# A nanobody against a DUF6916 protein from Rugamonas

The target is a DUF6916 domain-containing protein from Rugamonas, and the sequence used here may be just one of its domains.

Target sequence: MLPHAQAHTCAYFTALLNQHFQLPGSEGVVLQLIAAEPRGAALPGREAFSLLFSGPQPPLPQQIYTLRSEAAGTLEIFLVPVAGVGAAIHYEAVFS

The binder is a 112-residue nanobody (VHH), numbered sequentially rather than by an antibody scheme.

Starting nanobody: EVQLVESGGGLVQAGGSLRLSCVASGIDIELNQVAWYRQPPGNERDWVATIYRDRTFYADSVKGRFTVSRDNAKNTLYLQMNSLEPEDTATYYCWDYDARIWGQGTLVTVSS

The two are predicted to dock like this:
């Protein structure tokens, strides 16, 4: 069966690079997925990877956010602000 | 009761420096995401700087001139402001994202 239900893997997010995600609970805030990086497979059957998102100032507090995009639908994801780069704030999400 | 109290504001000449303090009570500032905001006369509050754990974030207009820090033993947030410009004139507030509370503010006036 070709995918109609997609596991959230590093490859899945690599295909979504540069896509924009909306935060419905934080109107006007849009995040862009700018990196998806594998971290190796520390456990059998489990993929470890990280995502990096870029968004506007000021930094959002660390918490679980609902993200929406046309390509990916709805995601529940824990984001941590990790750096300011120019006028942007970078956020990390770690999957393991 | 959670309370944030800012101090250290005053009149300073352009090019000068000031250090603002925000003393927190009722919360452990080390664990929270806390920020400085400022409200120029007749304008909206603007974000200035945020500290969370060992990470700091700055608005472009203050980057390189302002430094946010904290002293966990004193439960106090600081804003070191160097190379002050008249455009930095504002009431400065601290904000705690976890407690969702503002301080009362401290006025900084930068004269040319």
């Amino acid at each position: 069966m070709l995918p109609h239900a997609q596991a959230h893997t590093c490859a899945y997010f690599t295909a979504l690079l540069n896509q924009h995600f909306q935060l419905p609970g934080s109107e006007g805030v849009v995040l862009q997925l700018i990196a998806a990086e594998p971290r190796g497979a520390a456990l059998p059957g489990r993929e470890a990877f990280s995502l990096l998102f870029s968004g506007p100032q000021p930094p959002l507090p660390q918490q679980i956010y609902t993200l929406r995009s046309e390509a990916a639908g709805t995601l529940e994801i824990f984001l941590v602000p990790v750096a300011g780069v120019g006028a942007a704030i970078h956020y990390e999400a770690v999957f393991s | 009761e959670v309370q944030l109290v800012e101090s250290g504001g005053g009149l300073v000449q352009a090019g000068g420096s000031l250090r603002l303090s925000c003393v927190a009570s009722g919360i452990d500032i080390e664990l929270n995401q806390v920020a400085w905001y400022r409200q120029p006369p007749g304008n909206e509050r603007d974000w200035v700087a945020t500290i969370y754990r060992d990470r700091t974030f700055y608005a472009d207009s203050v980057k390189g001139r302002f430094t946010v820090s904290r002293d966990n033993a004193k439960n106090t947030l600081y804003l070191q402001m160097n190379s002050l410009e008249p455009e930095d004139t504002a009431t400065y507030y601290c904000w705690d994202y976890d407690a969702r509370i503002w301080g009362q503010g401290t006025l900084v006036t930068v004269s040319s």

The site on the target combines a proline-rich loop (Q57, P58, P59, L60, P61, Q62) with a strand running from V80 to G84 and the nearby G86 and I89. All structures here are computed, and every effect on binding is a prediction rather than a measurement. Each step mutates the best design so far and is compared with it.

## CDR2 along the strand

Step 1 is R55D, in the nanobody's CDR2, where R55 lies against the target's V82. The variant ranks far worse and is dropped. It yields no reliable model of the complex, so its contacts are unknown. A likely difficulty is that aspartate brings a negative charge close to a nonpolar valine and lacks arginine's long aliphatic stem.

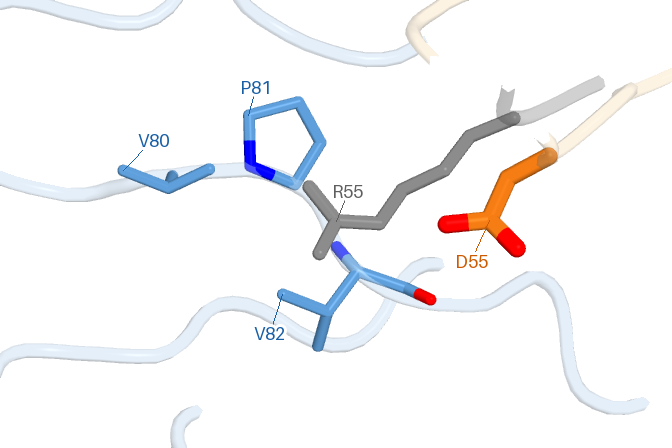
R55D beside target V80, P81 and V82, with the old side chain in gray, the new one in orange and the target's residues in blue. Dashes in these pictures mark polar contacts in a single prediction; the discussion ignores those that don't recur across predictions.

Step 2 combines F57Y and Y58D. The binder's F57 touches target P59, P81, V82, A83 and I89, while its Y58 makes a backbone hydrogen bond to target Q57. The pair is predicted to be highly damaging, and the binding mode becomes uncertain. A hydroxyl in nonpolar surroundings could be costly, as could replacing a ring with a charge at 58, but the two effects cannot be separated.

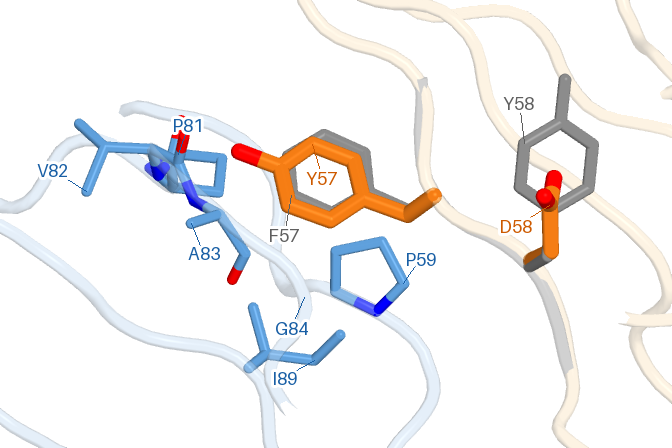
F57Y and Y58D laid onto the earlier design's pose, with target P59, P81 to G84 and I89.

## CDR1 and CDR3 around target P61

Step 3 pairs Q33F with Y58Q. Q33, in CDR1, rests against target P61, and Y58 supplies the backbone bond to Q57. This variant is inferior by the score and cannot be placed on the target with confidence. Glutamine could in principle keep a backbone bond, so the old contacts do not reveal which mutation is responsible.

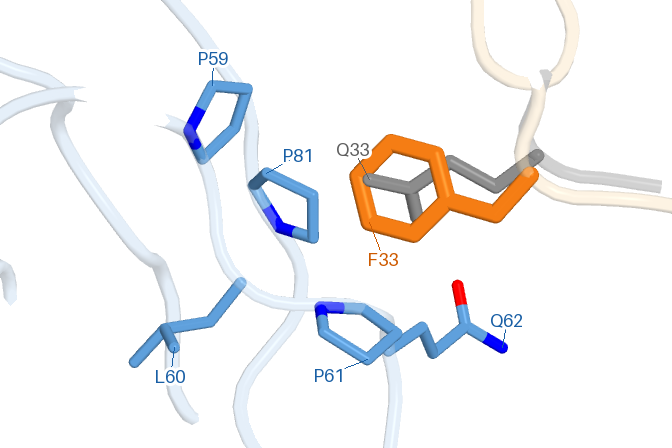
Q33F with target P59 to Q62 and P81.

Step 4 makes Y52R and Y97M. In CDR2, Y52 touches target Q62 and hydrogen-bonds to it; in CDR3, Y97 lies against P61. Together the mutations are expected to reduce affinity sharply. No dependable pose emerges. Both trade a rigid ring for a flexible chain, and either could be the cause.

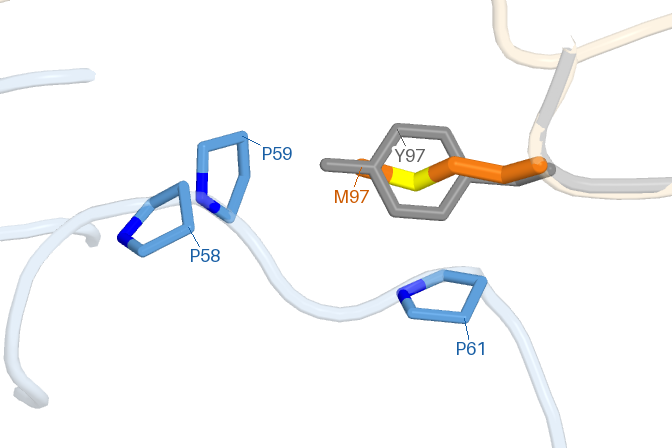
Y97M laid onto the earlier design's pose, with target P58, P59 and P61.

Step 5 takes Y97M alone, replacing the ring that meets target P61. It ranks far worse, again without a trustworthy pose, so the starting nanobody remains the best design so far. Methionine may fit the proline less well than a flat ring does. Because this mutation is harmful by itself, step 4 says little about Y52R.

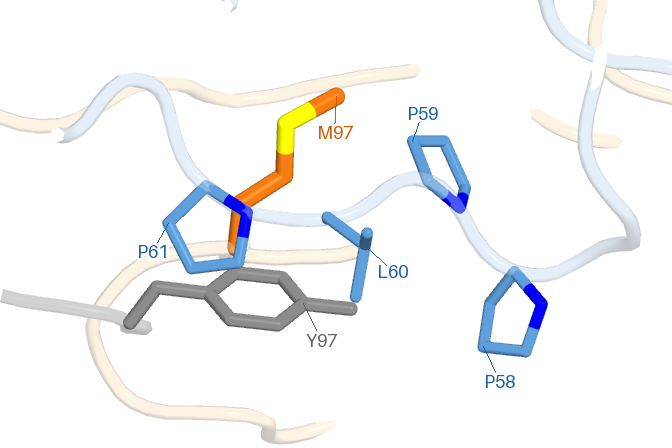
Y97M with target P58 to P61.

## The surface around target P81 and V82

Step 6 is R55L, replacing the arginine that rests on target V82. The mutation is predicted to be advantageous and is carried forward. L55 keeps the V82 contact, and its uncharged, branched side chain probably suits the valine better. The interface also shifts: Q33 gains a hydrogen bond to the backbone of target P59, F57 reaches G84 while leaving P81 and V82, and framework D60 loses touch with target A87.

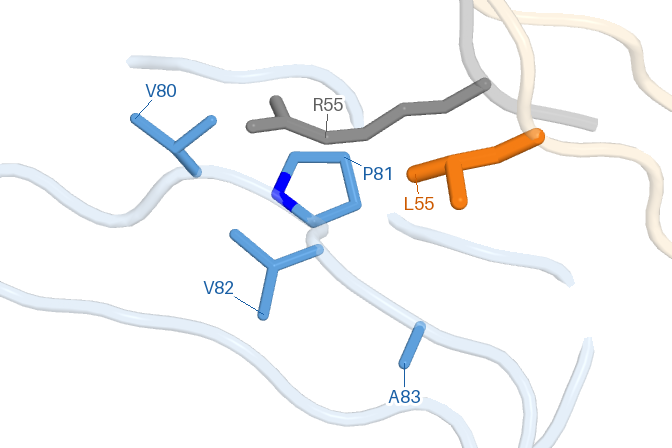
R55L with target V80 to A83.

Step 7 combines Y52F and Y97A. In the current model Y52 hydrogen-bonds to target Q62 and touches P81, and Y97 sits against P61. The double mutant is superior by the score, and both mutations are kept. F52 gives up the hydrogen bond but contacts Q62, V80 and P81, while the small A97 still reaches P61. Removing the hydroxyl may let the ring at 52 settle against the nonpolar strand, though this step cannot divide the credit.

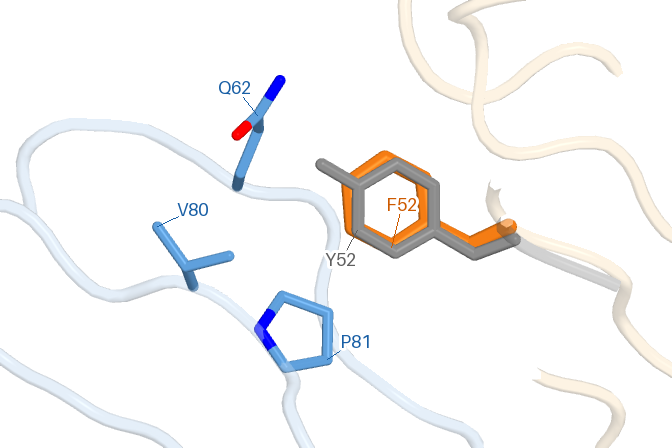
Y52F with target Q62, V80 and P81.

Step 8, L55W, puts a large aromatic where leucine meets target V82. It is expected to reduce affinity greatly. Yet W55 touches V82 and hydrogen-bonds to its backbone, F57 regains P81, and Q33 gains a hydrogen bond to the L60 backbone while losing P61. These contacts do not account for the drop, although the bulky indole may push the binder into a less favorable fit.

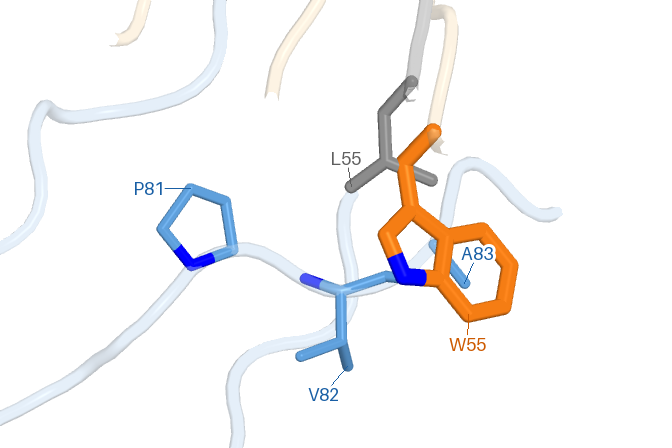
L55W with target P81, V82 and A83.

Step 9 is L55Q, at the same contact with target V82. The design ranks much worse, and its placement on the target is unreliable. Glutamine is close to leucine in size, which suggests that its polar amide is a poor partner for the valine.

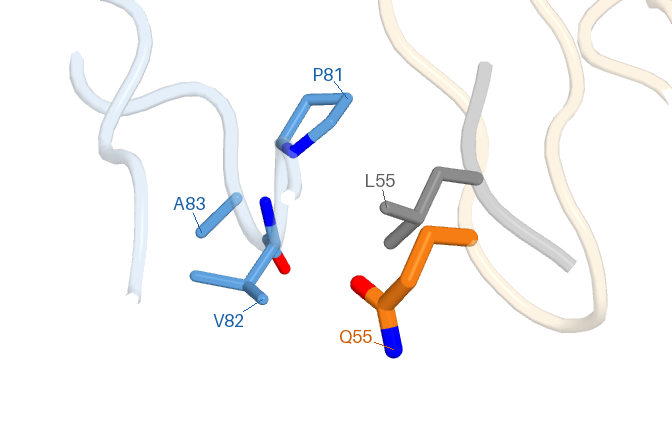
L55Q with target P81, V82 and A83.

Step 10 makes L55K and F57M. L55 covers target V82, and F57 spans P59, A83, G84 and I89. The combination is far inferior by the score. K55 still meets V82, and M57 touches P59, P81, A83 and I89, but Q33 loses both its bond to the P59 backbone and its contact with P61. The restored charge, the missing ring or both may loosen the hold on the loop.

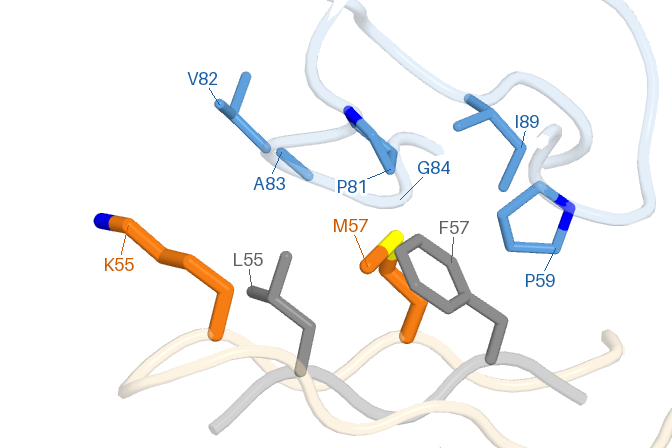
L55K and F57M with target P59, P81 to G84 and I89.

Step 11 joins L55Y, at the V82 contact, with R100D in CDR3, where R100 has no consistent contact with the target. The pair is predicted to be severely damaging, leaving the step 7 design in place. Y55 touches V82, D100 makes no lasting contact, and F57 picks up P81 and V82. An oversized ring at 55 would agree with the tryptophan result, but an indirect effect of the charge reversal cannot be excluded.

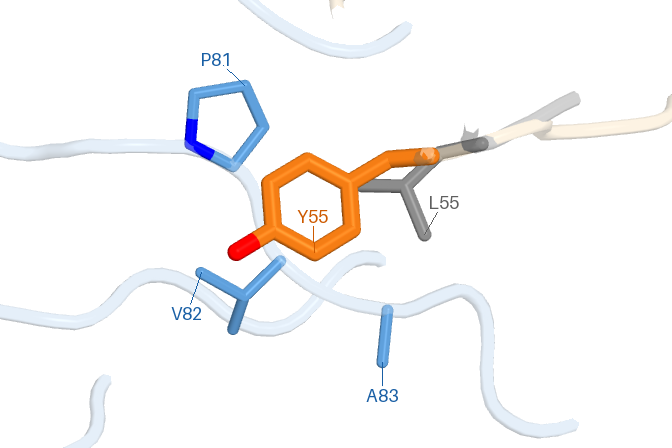
L55Y with target P81, V82 and A83.

## The proline-rich loop and its edges

Step 12 is Q33F on its own. The binder's Q33 currently touches target P61 and hydrogen-bonds to the backbone of P59. The mutation is expected to enhance affinity, and it joins the best design so far. F33 contacts P59, L60, P61 and P81, bridging loop and strand, and this broad nonpolar contact probably outweighs the lost bond. The result casts suspicion on Y58Q in step 3, although the rest of the binder has changed since then.

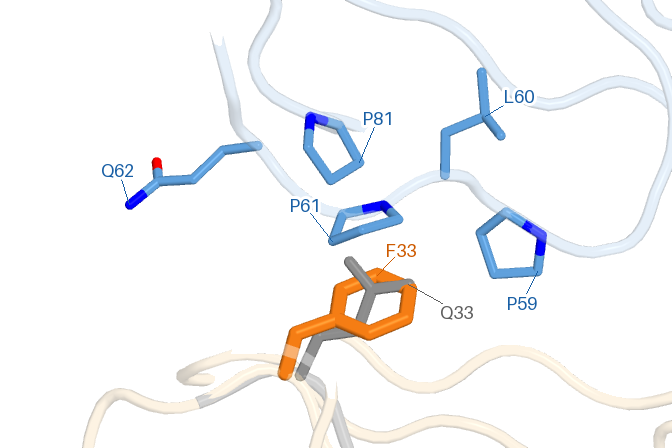
Q33F with target P59 to Q62 and P81.

Step 13, A97F, returns a ring to the position where alanine touches target P61. The variant ranks worse. F97 contacts the same proline and finds no new partner, so its extra bulk apparently adds nothing useful. Size alone does not explain this position, however, since methionine earlier fares much worse than the larger tyrosine.

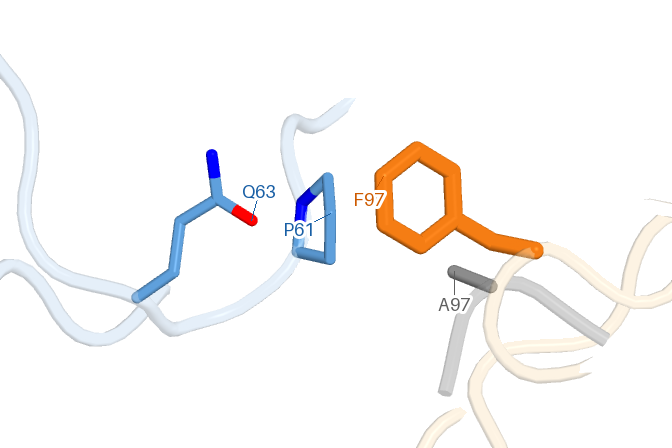
A97F with target P61 and Q63.

Step 14 is F52Y, restoring the hydroxyl on the ring that lies against target Q62, V80 and P81. By the score, it is inferior. Y52 recovers the hydrogen bond to Q62 and keeps P81 but loses V80. This single mutation suggests that close nonpolar contact is worth more here than the bond, and it supports a contribution from Y52F in step 7.

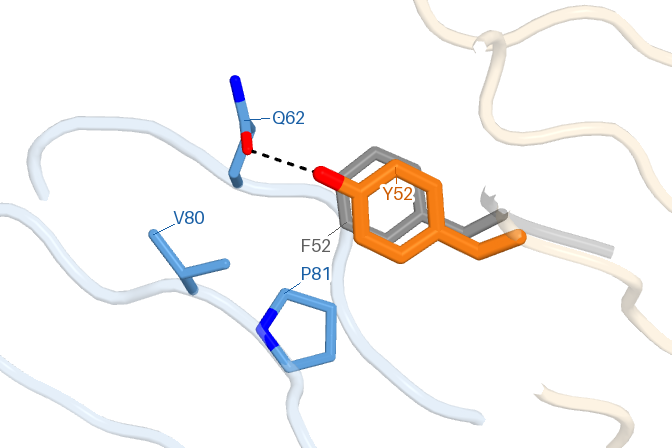
F52Y with target Q62, V80 and P81.

Step 15, F33M, replaces the ring that touches target P59, L60, P61 and P81. It is predicted to be tolerated, with about the same ranking, and F33 is retained. M33 reaches the same residues, implying that this position needs nonpolar coverage more than aromaticity.

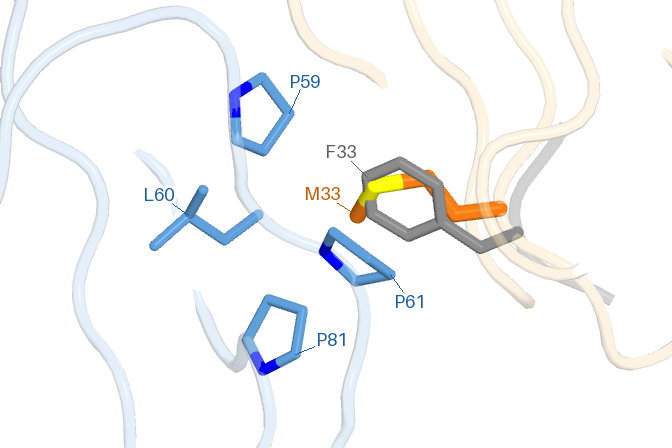
F33M with target P59, L60, P61 and P81.

Step 16 is A59V in CDR2, where the binder's A59 only grazes target Q57. The ranking is essentially unchanged, so alanine stays. V59 is just as marginal a contact, probably too peripheral for the added bulk to matter.

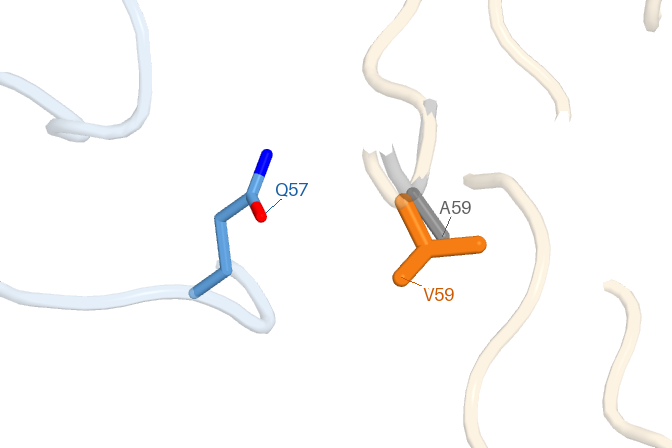
A59V with target Q57.

Step 17 combines F52S and L55F. F52 lies against target Q62, V80 and P81, and L55 against V82. A large loss of affinity is predicted, and neither mutation is kept. S52 has no persistent target contact, while F55 still touches V82. The Y58 bond to Q57 and the A97 contact with P61 both disappear. Serine probably leaves a gap and phenylalanine may crowd the valine, but their shares are unknown.

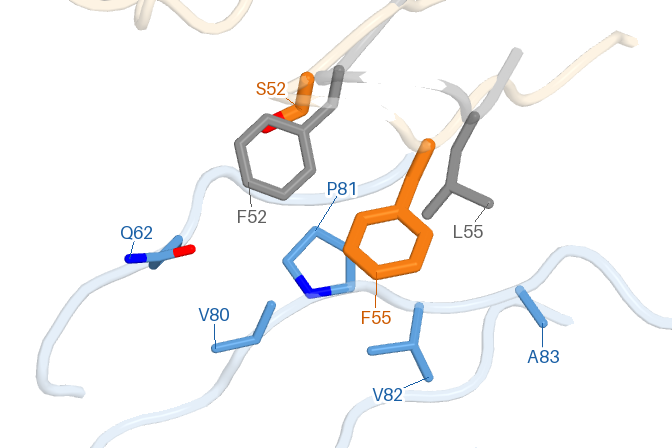
F52S and L55F with target Q62 and V80 to A83.

## The assembled interface

The best design overall comes from step 12 and carries Q33F, Y52F, R55L and Y97A. It ranks far better than the starting nanobody, and its interface is modelled with confidence.

Final nanobody: EVQLVESGGGLVQAGGSLRLSCVASGIDIELNFVAWYRQPPGNERDWVATIFRDLTFYADSVKGRFTVSRDNAKNTLYLQMNSLEPEDTATYYCWDADARIWGQGTLVTVSS

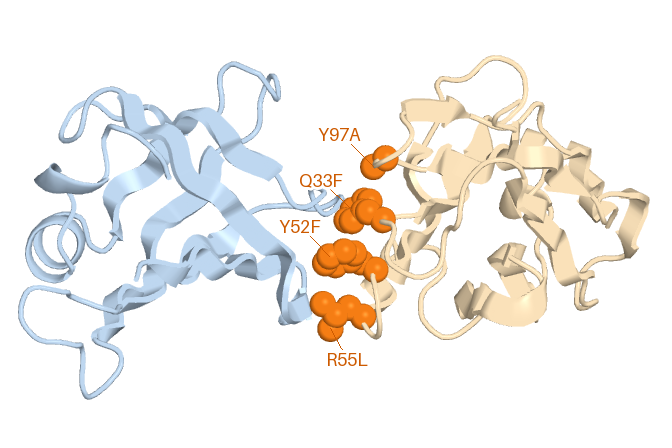
The whole final complex, with the target in pale blue, the binder in pale orange and side chains that differ from the start as orange spheres.

## What the target wants

The predictions favor nonpolar coverage of the target's proline-rich loop and neighboring strand. Binder position 33 bridges P59, L60, P61 and P81, and either phenylalanine or methionine serves. Position 52 prefers phenylalanine to tyrosine against Q62, V80 and P81. At 55, leucine is the best partner tried for V82. Alanine at 97 is enough beside P61 and is preferred to phenylalanine, while methionine ranks far below tyrosine in the starting design.

The remaining interface is inherited from the start. The binder's F57 covers target P59, A83, G84 and I89, and Y58 makes a backbone hydrogen bond to Q57. Variants at these positions all rank worse, but each carries a second mutation, so keeping them is a cautious choice. Framework W47 lies against target Q57, P58 and P59, and T50 against P59; neither is varied. Binder position 59 accepts alanine or valine.

The models argue against charged, polar or bulky aromatic side chains at 55, although lysine, tyrosine and phenylalanine are tested there only in pairs. They also discourage pursuing hydrogen bonds at the expense of nonpolar fit: at both 33 and 52, the favored residue gives up a hydrogen bond and covers more of the target's hydrophobic surface.